Mutating a nanobody against release factor A

The target is protein subunit release factor A from Chryseobacterium, possibly a single domain of it: MENKEELTNRLKNLLKRKEEFSILLENFNFQTKKEADQYIKNNQSKFDELKKITEEIREVKFLLMTPQEKNQYLEEQKKLKEKYSGN

The starting nanobody, numbered sequentially along its chain, is: QVQLVETGGGLVQAGGSLRLSCAASGNLFDFDLVGWFRQAPGKQRELVAAIVFGELIKYADSVKGRFTISRDNTKGSVYLQMNSLKPEDTAVYYCAAFYFYPDEGDNHYWGRGTQVTVSS

Modelled complex:
């Protein structure tokens, strides 16, 4: 199990990797829906990797929370899902 | 299908501030990208600010340090705080939400837009 220092360093490295994708988002310009769709398709593997990195960032941030913070976070996520569920 | 509605636009003097809000008929935080785009007459629609995968914040270089994107987790709303406004910021501002890989249906949604006019 990672300690707080190890988790903090892992988060720092993940944030650094995330910055490598800034150009991907900078170049996301379009006038039409088809242009947007095509850009996403042309860069699908990069968007897949960026999504994995952000999921991992979210996981590490959760692991760094206190038990109280974790409980509050989980309650907020449950309320959001209930608010939009079944509508 | 999700409907997006922008509010908060208007006329303001250069140097002033405005705050835009985006409300949705669904949960904005299910989208891969939620953000603000703008389009001035005769110009290409451009990204202004976005939250990607609920974590990553991106700003256009022209607005860095002046604009701030944020979200309200309890309301599921997204905001754009615009400070130090310049005439060059005059545009229709759109809230947008994207799925990068939809199985069926549309992969992004747009609001109708709200006009922001900055007078010198």
């Amino acid at each position: 199990m990672e300690n707080k220092e190890e988790l903090t360093n892992r988060l720092k490295n993940l944030l650094k990797r995330k910055e490598e994708f800034s150009i991907l988002l900078e170049n996301f310009n379009f006038q039409t829906k088809k242009e947007a769709d095509q850009y996403i398709k042309n860069n699908q593997s990069k968007f897949d990797e960026l999504k994995k990195i952000t999921e991992e960032i979210r996981e590490v941030k959760f692991l760094l929370m206190t038990p109280q913070e974790k409980n509050q976070y989980l309650e907020e996520q449950k309320k959001l899902k209930e608010k939009y569920s079944g509508n | 299908q999700v409907q997006l509605v922008e509010t908060g636009g208007g006329l303001v003097q250069a140097g002033g501030s405005l705050r835009l809000s985006c409300a949705a008929s669904g949960n904005l935080f299910d989208f891969d990208l939620v953000g603000w785009f703008r389009q001035a007459p005769g110009k290409q629609r451009e990204l202004v600010a976005a939250i990607v995968f609920g974590e990553l914040i991106k700003y256009a270089d022209s607005v860095k340090g002046r604009f701030t994107i944020s979200r309200d987790n309890t309301k599921g709303s997204v905001y754009l705080q615009m400070n130090s406004l310049k005439p060059e910021d005059t545009a229709v501002y759109y809230c947008a939400a994207f799925y990068f890989y939809p199985d069926e249906g549309d992969n992004h949604y747009w609001g109708r837009g709200t006009q922001v006019t900055v007078s010198s």

All structures and binding effects here are computed, not measured, and may be mistaken.

Problem: The first template, meaning the best design so far, is the starting nanobody. Its CDR1 residue N27 rests against target Y84. What does N27S do?

Solution: Predicted binding is essentially unchanged, so the template stays. Serine still meets Y84, suggesting that this contact does not need the amide.

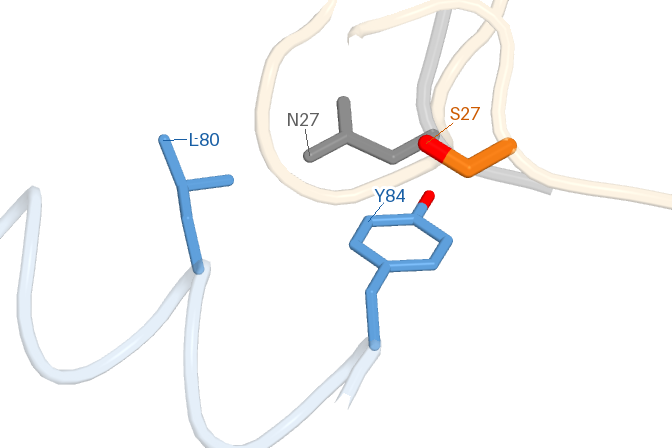
N27S near target L80 and Y84, with the old side chain gray, the new one orange and target residues blue. Throughout, dashed lines are the polar contacts of just the one model drawn; some don't hold up in repeat predictions, and the text doesn't count them.

Problem: Binder G26 in CDR1 only grazes target Y84. How does G26L fare?

Solution: It leaves predicted binding about the same and is not kept. Neighbouring N27 now reaches target L80, but the leucine itself only brushes Y84, so its bulk seems unused.

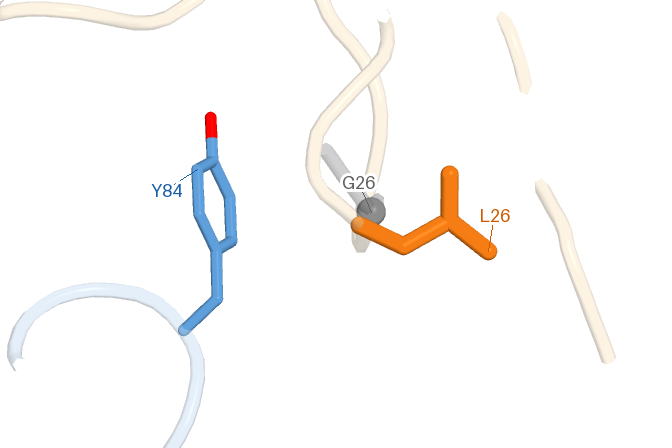
G26L beside target Y84.

Problem: Binder F29, also in CDR1, makes glancing contact with target L80. What follows from F29L?

Solution: Predicted binding is improved, and F29L enters the template. Leucine has no steady target contact, while binder H108 gains a hydrogen bond to target D37. The benefit may be indirect, perhaps through how the loops settle.

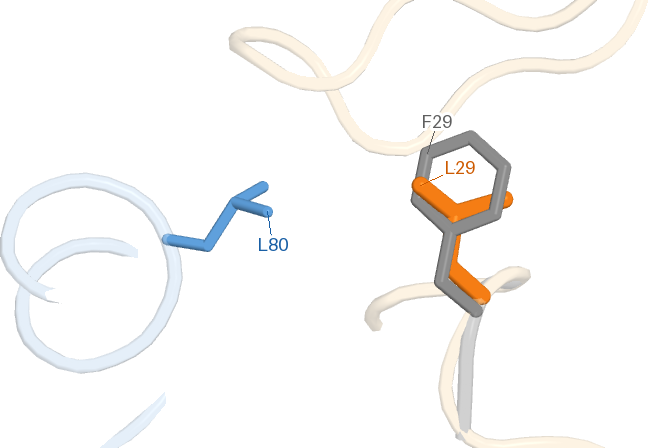
F29L near target L80.

Problem: Binder F98 in CDR3 lies against target F28 and F30. What is the effect of F98E?

Solution: There is little change in predicted binding, and the template stands. Glutamate gives up the aromatic packing and sits near the like-charged target D37. Both look unfavorable, so the contacts do not explain this tolerance.

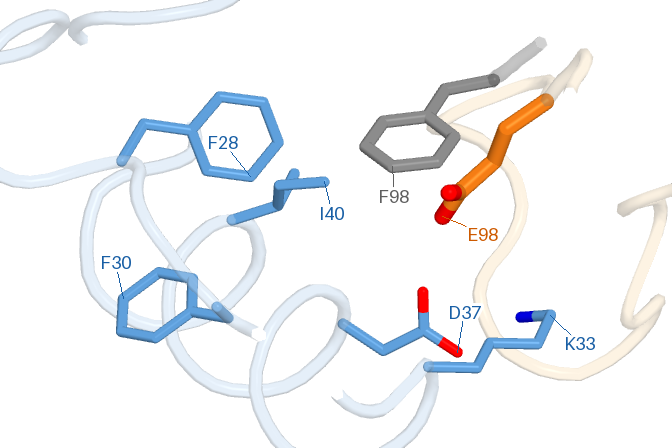
F98E among target F28, F30, K33, D37 and I40.

Problem: Binder H108 in CDR3 touches target K33 and A36, and hydrogen-bonds to D37 and the K33 backbone. What happens with H108N?

Solution: Predicted binding holds about level, and the mutation is dropped. Asparagine loses A36 and D37 but adds a hydrogen bond from its own backbone to K33, which may compensate.

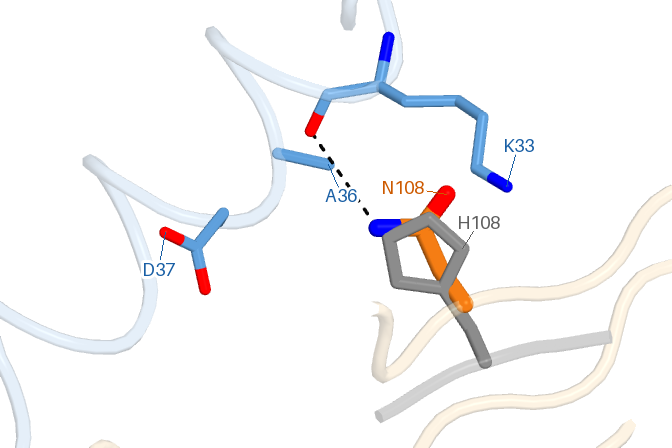
H108N with target K33, A36 and D37.

Problem: Binder D106 in CDR3 forms a salt bridge with target K33. Does D106E make a difference?

Solution: The step leaves predicted binding essentially unchanged and is not adopted. The longer acid scarcely reaches K33, so that bridge probably contributes little.

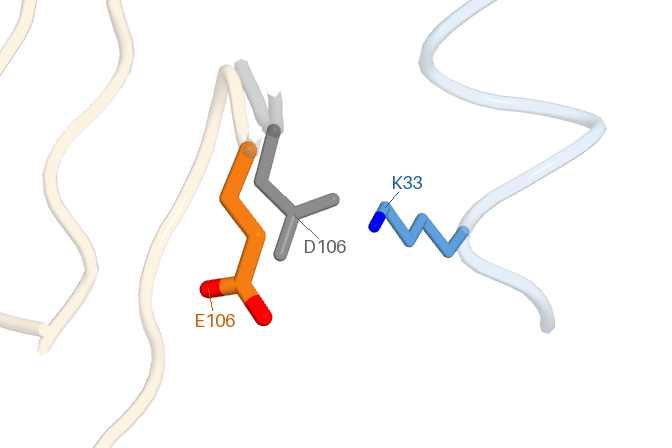
D106E beside target K33.

Problem: Binder E55 in CDR2 sits against target T54 and R58, with salt bridges to R58 and K61. What comes of E55L?

Solution: Predicted binding is about the same, so glutamate stays. Leucine lies against target I57 and R58, and this nonpolar contact may offset the lost charge pairing.

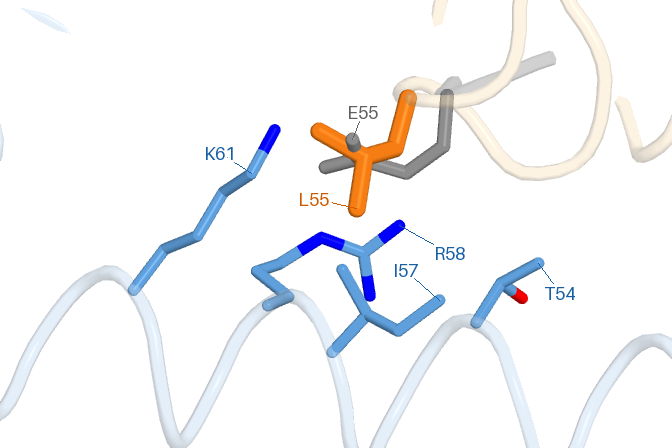
E55L with target T54, I57, R58 and K61.

Problem: Binder F100 in CDR3 nestles against target F28, I40 and F47. How does F100I compare?

Solution: Predicted binding is reduced, and the template keeps F100. Isoleucine retains only a faint touch on I40. Though hydrophobic, it probably cannot span this patch as the broad ring does.

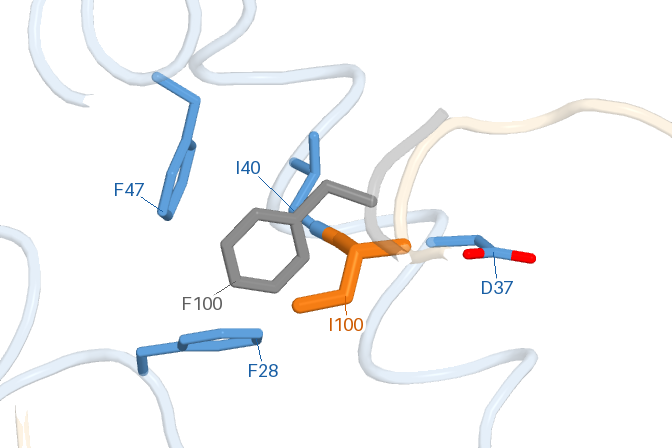
F100I among target F28, D37, I40 and F47.

Problem: Binder H108 still contacts target K33 and A36, with hydrogen bonds to D37 and the K33 backbone. What does H108Q do?

Solution: Predicted binding is greatly improved, and H108Q joins F29L in the template. Glutamine keeps the K33 packing and the same hydrogen bonds, including the D37 link that the shorter asparagine missed. Elsewhere, binder L29 settles onto target L80 and Y84, and binder F37 onto target F28, although binder E55 loses R58. Since histidine made those bonds too, the flexible amide may help by letting the whole nanobody seat better.

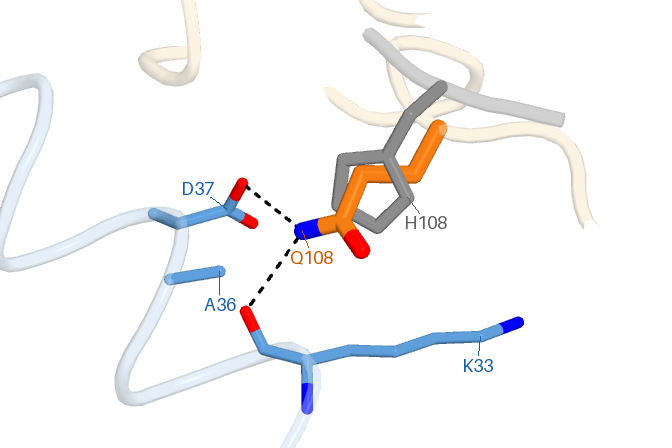
H108Q with target K33, A36 and D37.

Problem: Next door, binder N107 hydrogen-bonds to target D37. What is the result of N107I?

Solution: This step reduces predicted binding and is discarded. Isoleucine presses against D37 but cannot donate a side-chain hydrogen bond, likely leaving the carboxylate less well satisfied. Binder L29 also leaves target L80 and Y84.

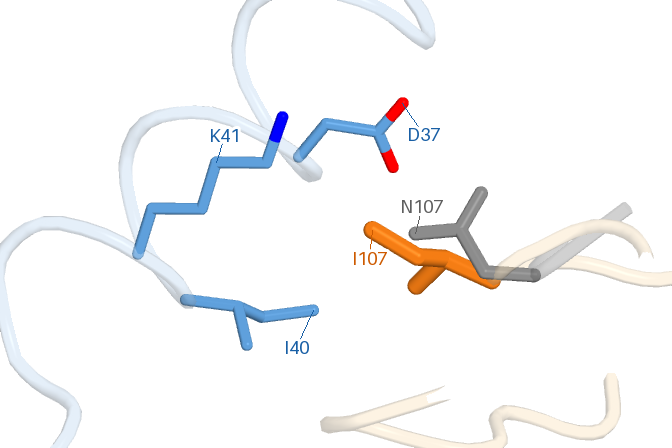
N107I near target D37, I40 and K41.

Problem: Binder E55 now touches target T54 and forms a salt bridge with K61. How does E55Q fare?

Solution: Predicted binding is reduced, so E55 remains. Glutamine contacts T54 and R58 and hydrogen-bonds to the T54 backbone, but the bridge is gone. Leucine was tolerated on an earlier template, so charge may not be the whole story: glutamine perhaps lacks both the charge and leucine's compensating nonpolar contact.

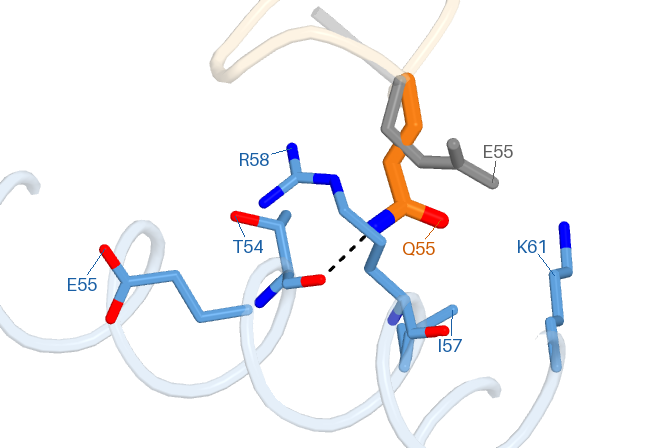
Binder E55Q with target T54, E55, I57, R58 and K61.

Problem: Binder F100 now packs against target I40 and F47, and its backbone hydrogen-bonds to target Q44. What follows from F100Q?

Solution: Predicted binding is sharply reduced, and the mutation is rejected. Glutamine still meets I40 and F47 and bonds to target D48, but the Q44 bond goes and the nanobody shifts position. A polar amide is probably a poor cover for this hydrophobic surface.

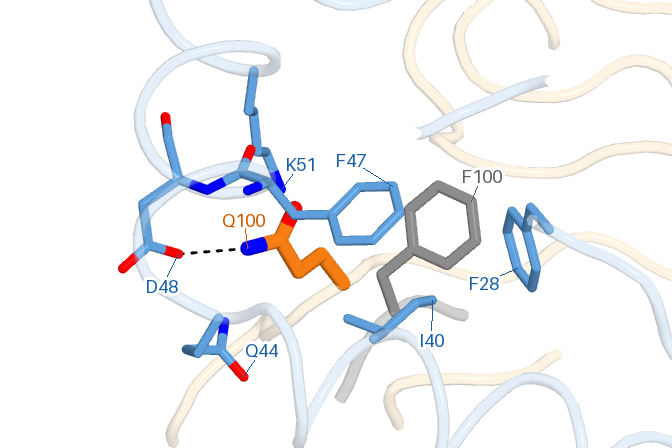
F100Q among target F28, I40, Q44, F47, D48 and K51.

Problem: Starting again from binder F100, with its contacts to target I40, F47 and Q44, what does F100V do?

Solution: With valine, predicted binding is reduced, and F100 stays. The same local contacts survive, though binder L29 comes away from target L80 and Y84. Together with isoleucine and glutamine, this suggests that the site needs a large nonpolar surface.

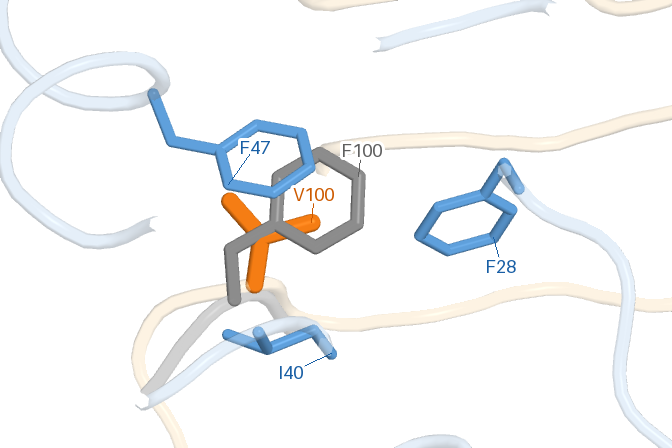
F100V with target F28, I40 and F47.

Problem: Binder K58 in CDR2 lies on target L25 and E26, forming a salt bridge with E26 and a hydrogen bond to the S22 backbone. What happens with K58F?

Solution: Predicted binding is improved, and the template takes up K58F. The ring keeps the packing on L25 and E26 without those polar links, and plausibly covers L25 better. Elsewhere, binder D103 gains a salt bridge to target K41 while binder D32 loses its bridge to target K51.

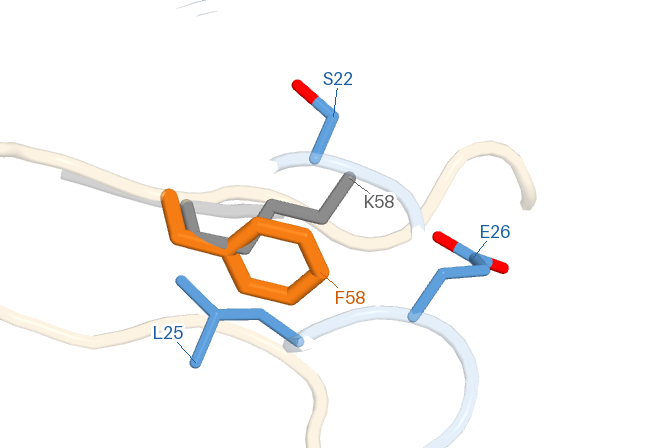
K58F with target S22, L25 and E26.

Problem: Binder L28 in CDR1 has no lasting contact with the target. What is the effect of L28I?

Solution: Predicted binding is essentially unchanged, and L28 stays. Isoleucine is equally out of contact, as one might expect of a conservative swap away from the interface.

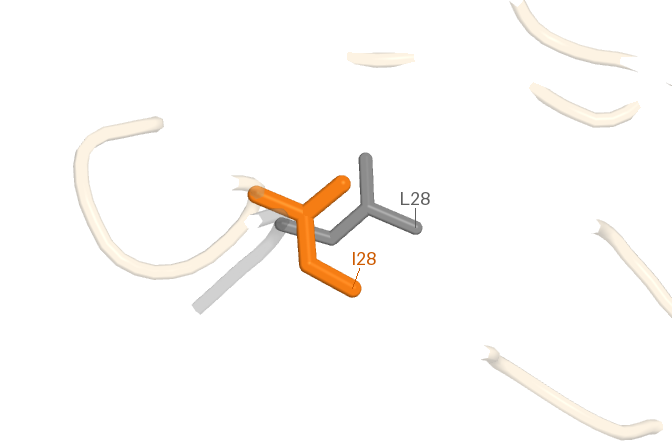
L28I, with no target residue near enough to be drawn.

Problem: Binder Y99 in CDR3 just brushes target I40. How does Y99V compare?

Solution: The template stands, with predicted binding much the same. Valine makes no steady contact. Binder Y101 picks up I40 while other CDR3 contacts slip, so the changes may balance.

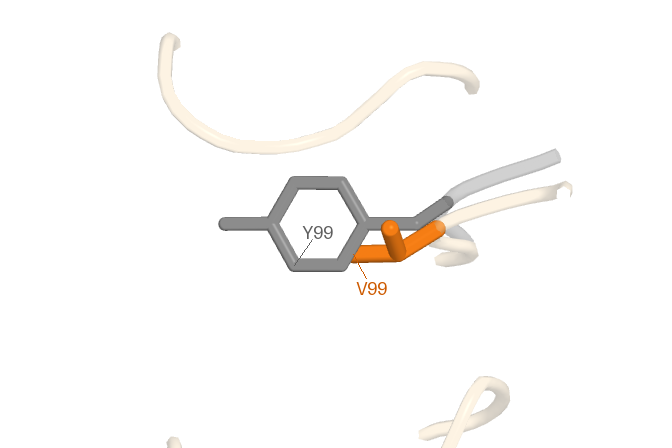
Y99V, with no target residue near enough to be drawn.

Problem: Binder N27 still rests on target Y84. What does N27F do?

Solution: Predicted binding stays about level, and the mutation is not kept. Phenylalanine meets Y84 just as asparagine and serine do, suggesting that this position is indifferent to size and polarity.

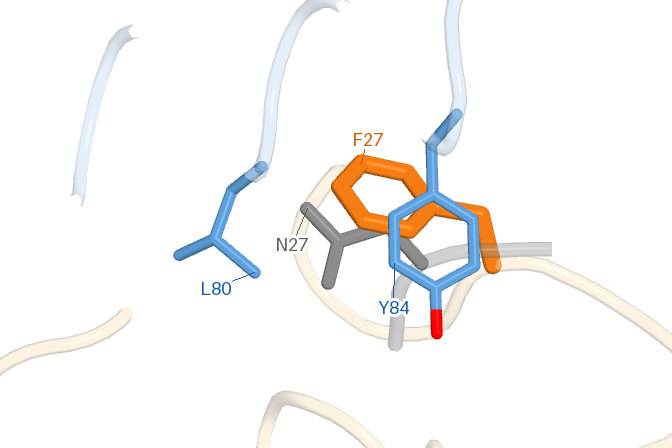
N27F near target L80 and Y84.

The best design carries F29L+K58F+H108Q, and its predicted binding is greatly improved over the start: QVQLVETGGGLVQAGGSLRLSCAASGNLLDFDLVGWFRQAPGKQRELVAAIVFGELIFYADSVKGRFTISRDNTKGSVYLQMNSLKPEDTAVYYCAAFYFYPDEGDNQYWGRGTQVTVSS

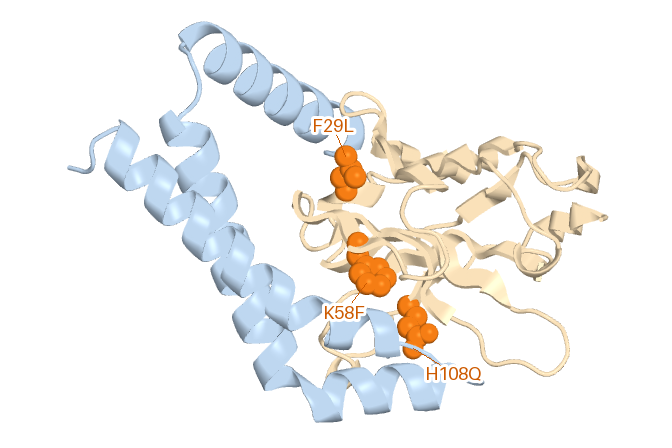
The final complex, with the target pale blue, the binder pale orange and the side chains that differ from the start as orange spheres.

The predictions favor a binder that covers the target's hydrophobic patches and offers hydrogen bonds beside them. Binder position 100 does best with a large aromatic ring over target I40 and F47, and position 58 prefers phenylalanine to lysine at target L25. At target D37, the favored partners are asparagine at binder 107 and glutamine at 108, which also reaches the K33 backbone. Leucine is preferred to phenylalanine at binder 29, perhaps indirectly.

In the final model, binder F53 and L56 also cover target L50 and T54, while framework F37, L47 and W110 gather around target F28 and F30, though no step tests them. Binder 55, facing target R58 and K61, suits glutamate and tolerates leucine. Binder positions 26, 27, 28, 98, 99 and 106 respond little to the mutations tried.

The predictions argue against smaller aliphatic or polar side chains at binder 100, a hydrophobic replacement for N107, and glutamine at 55.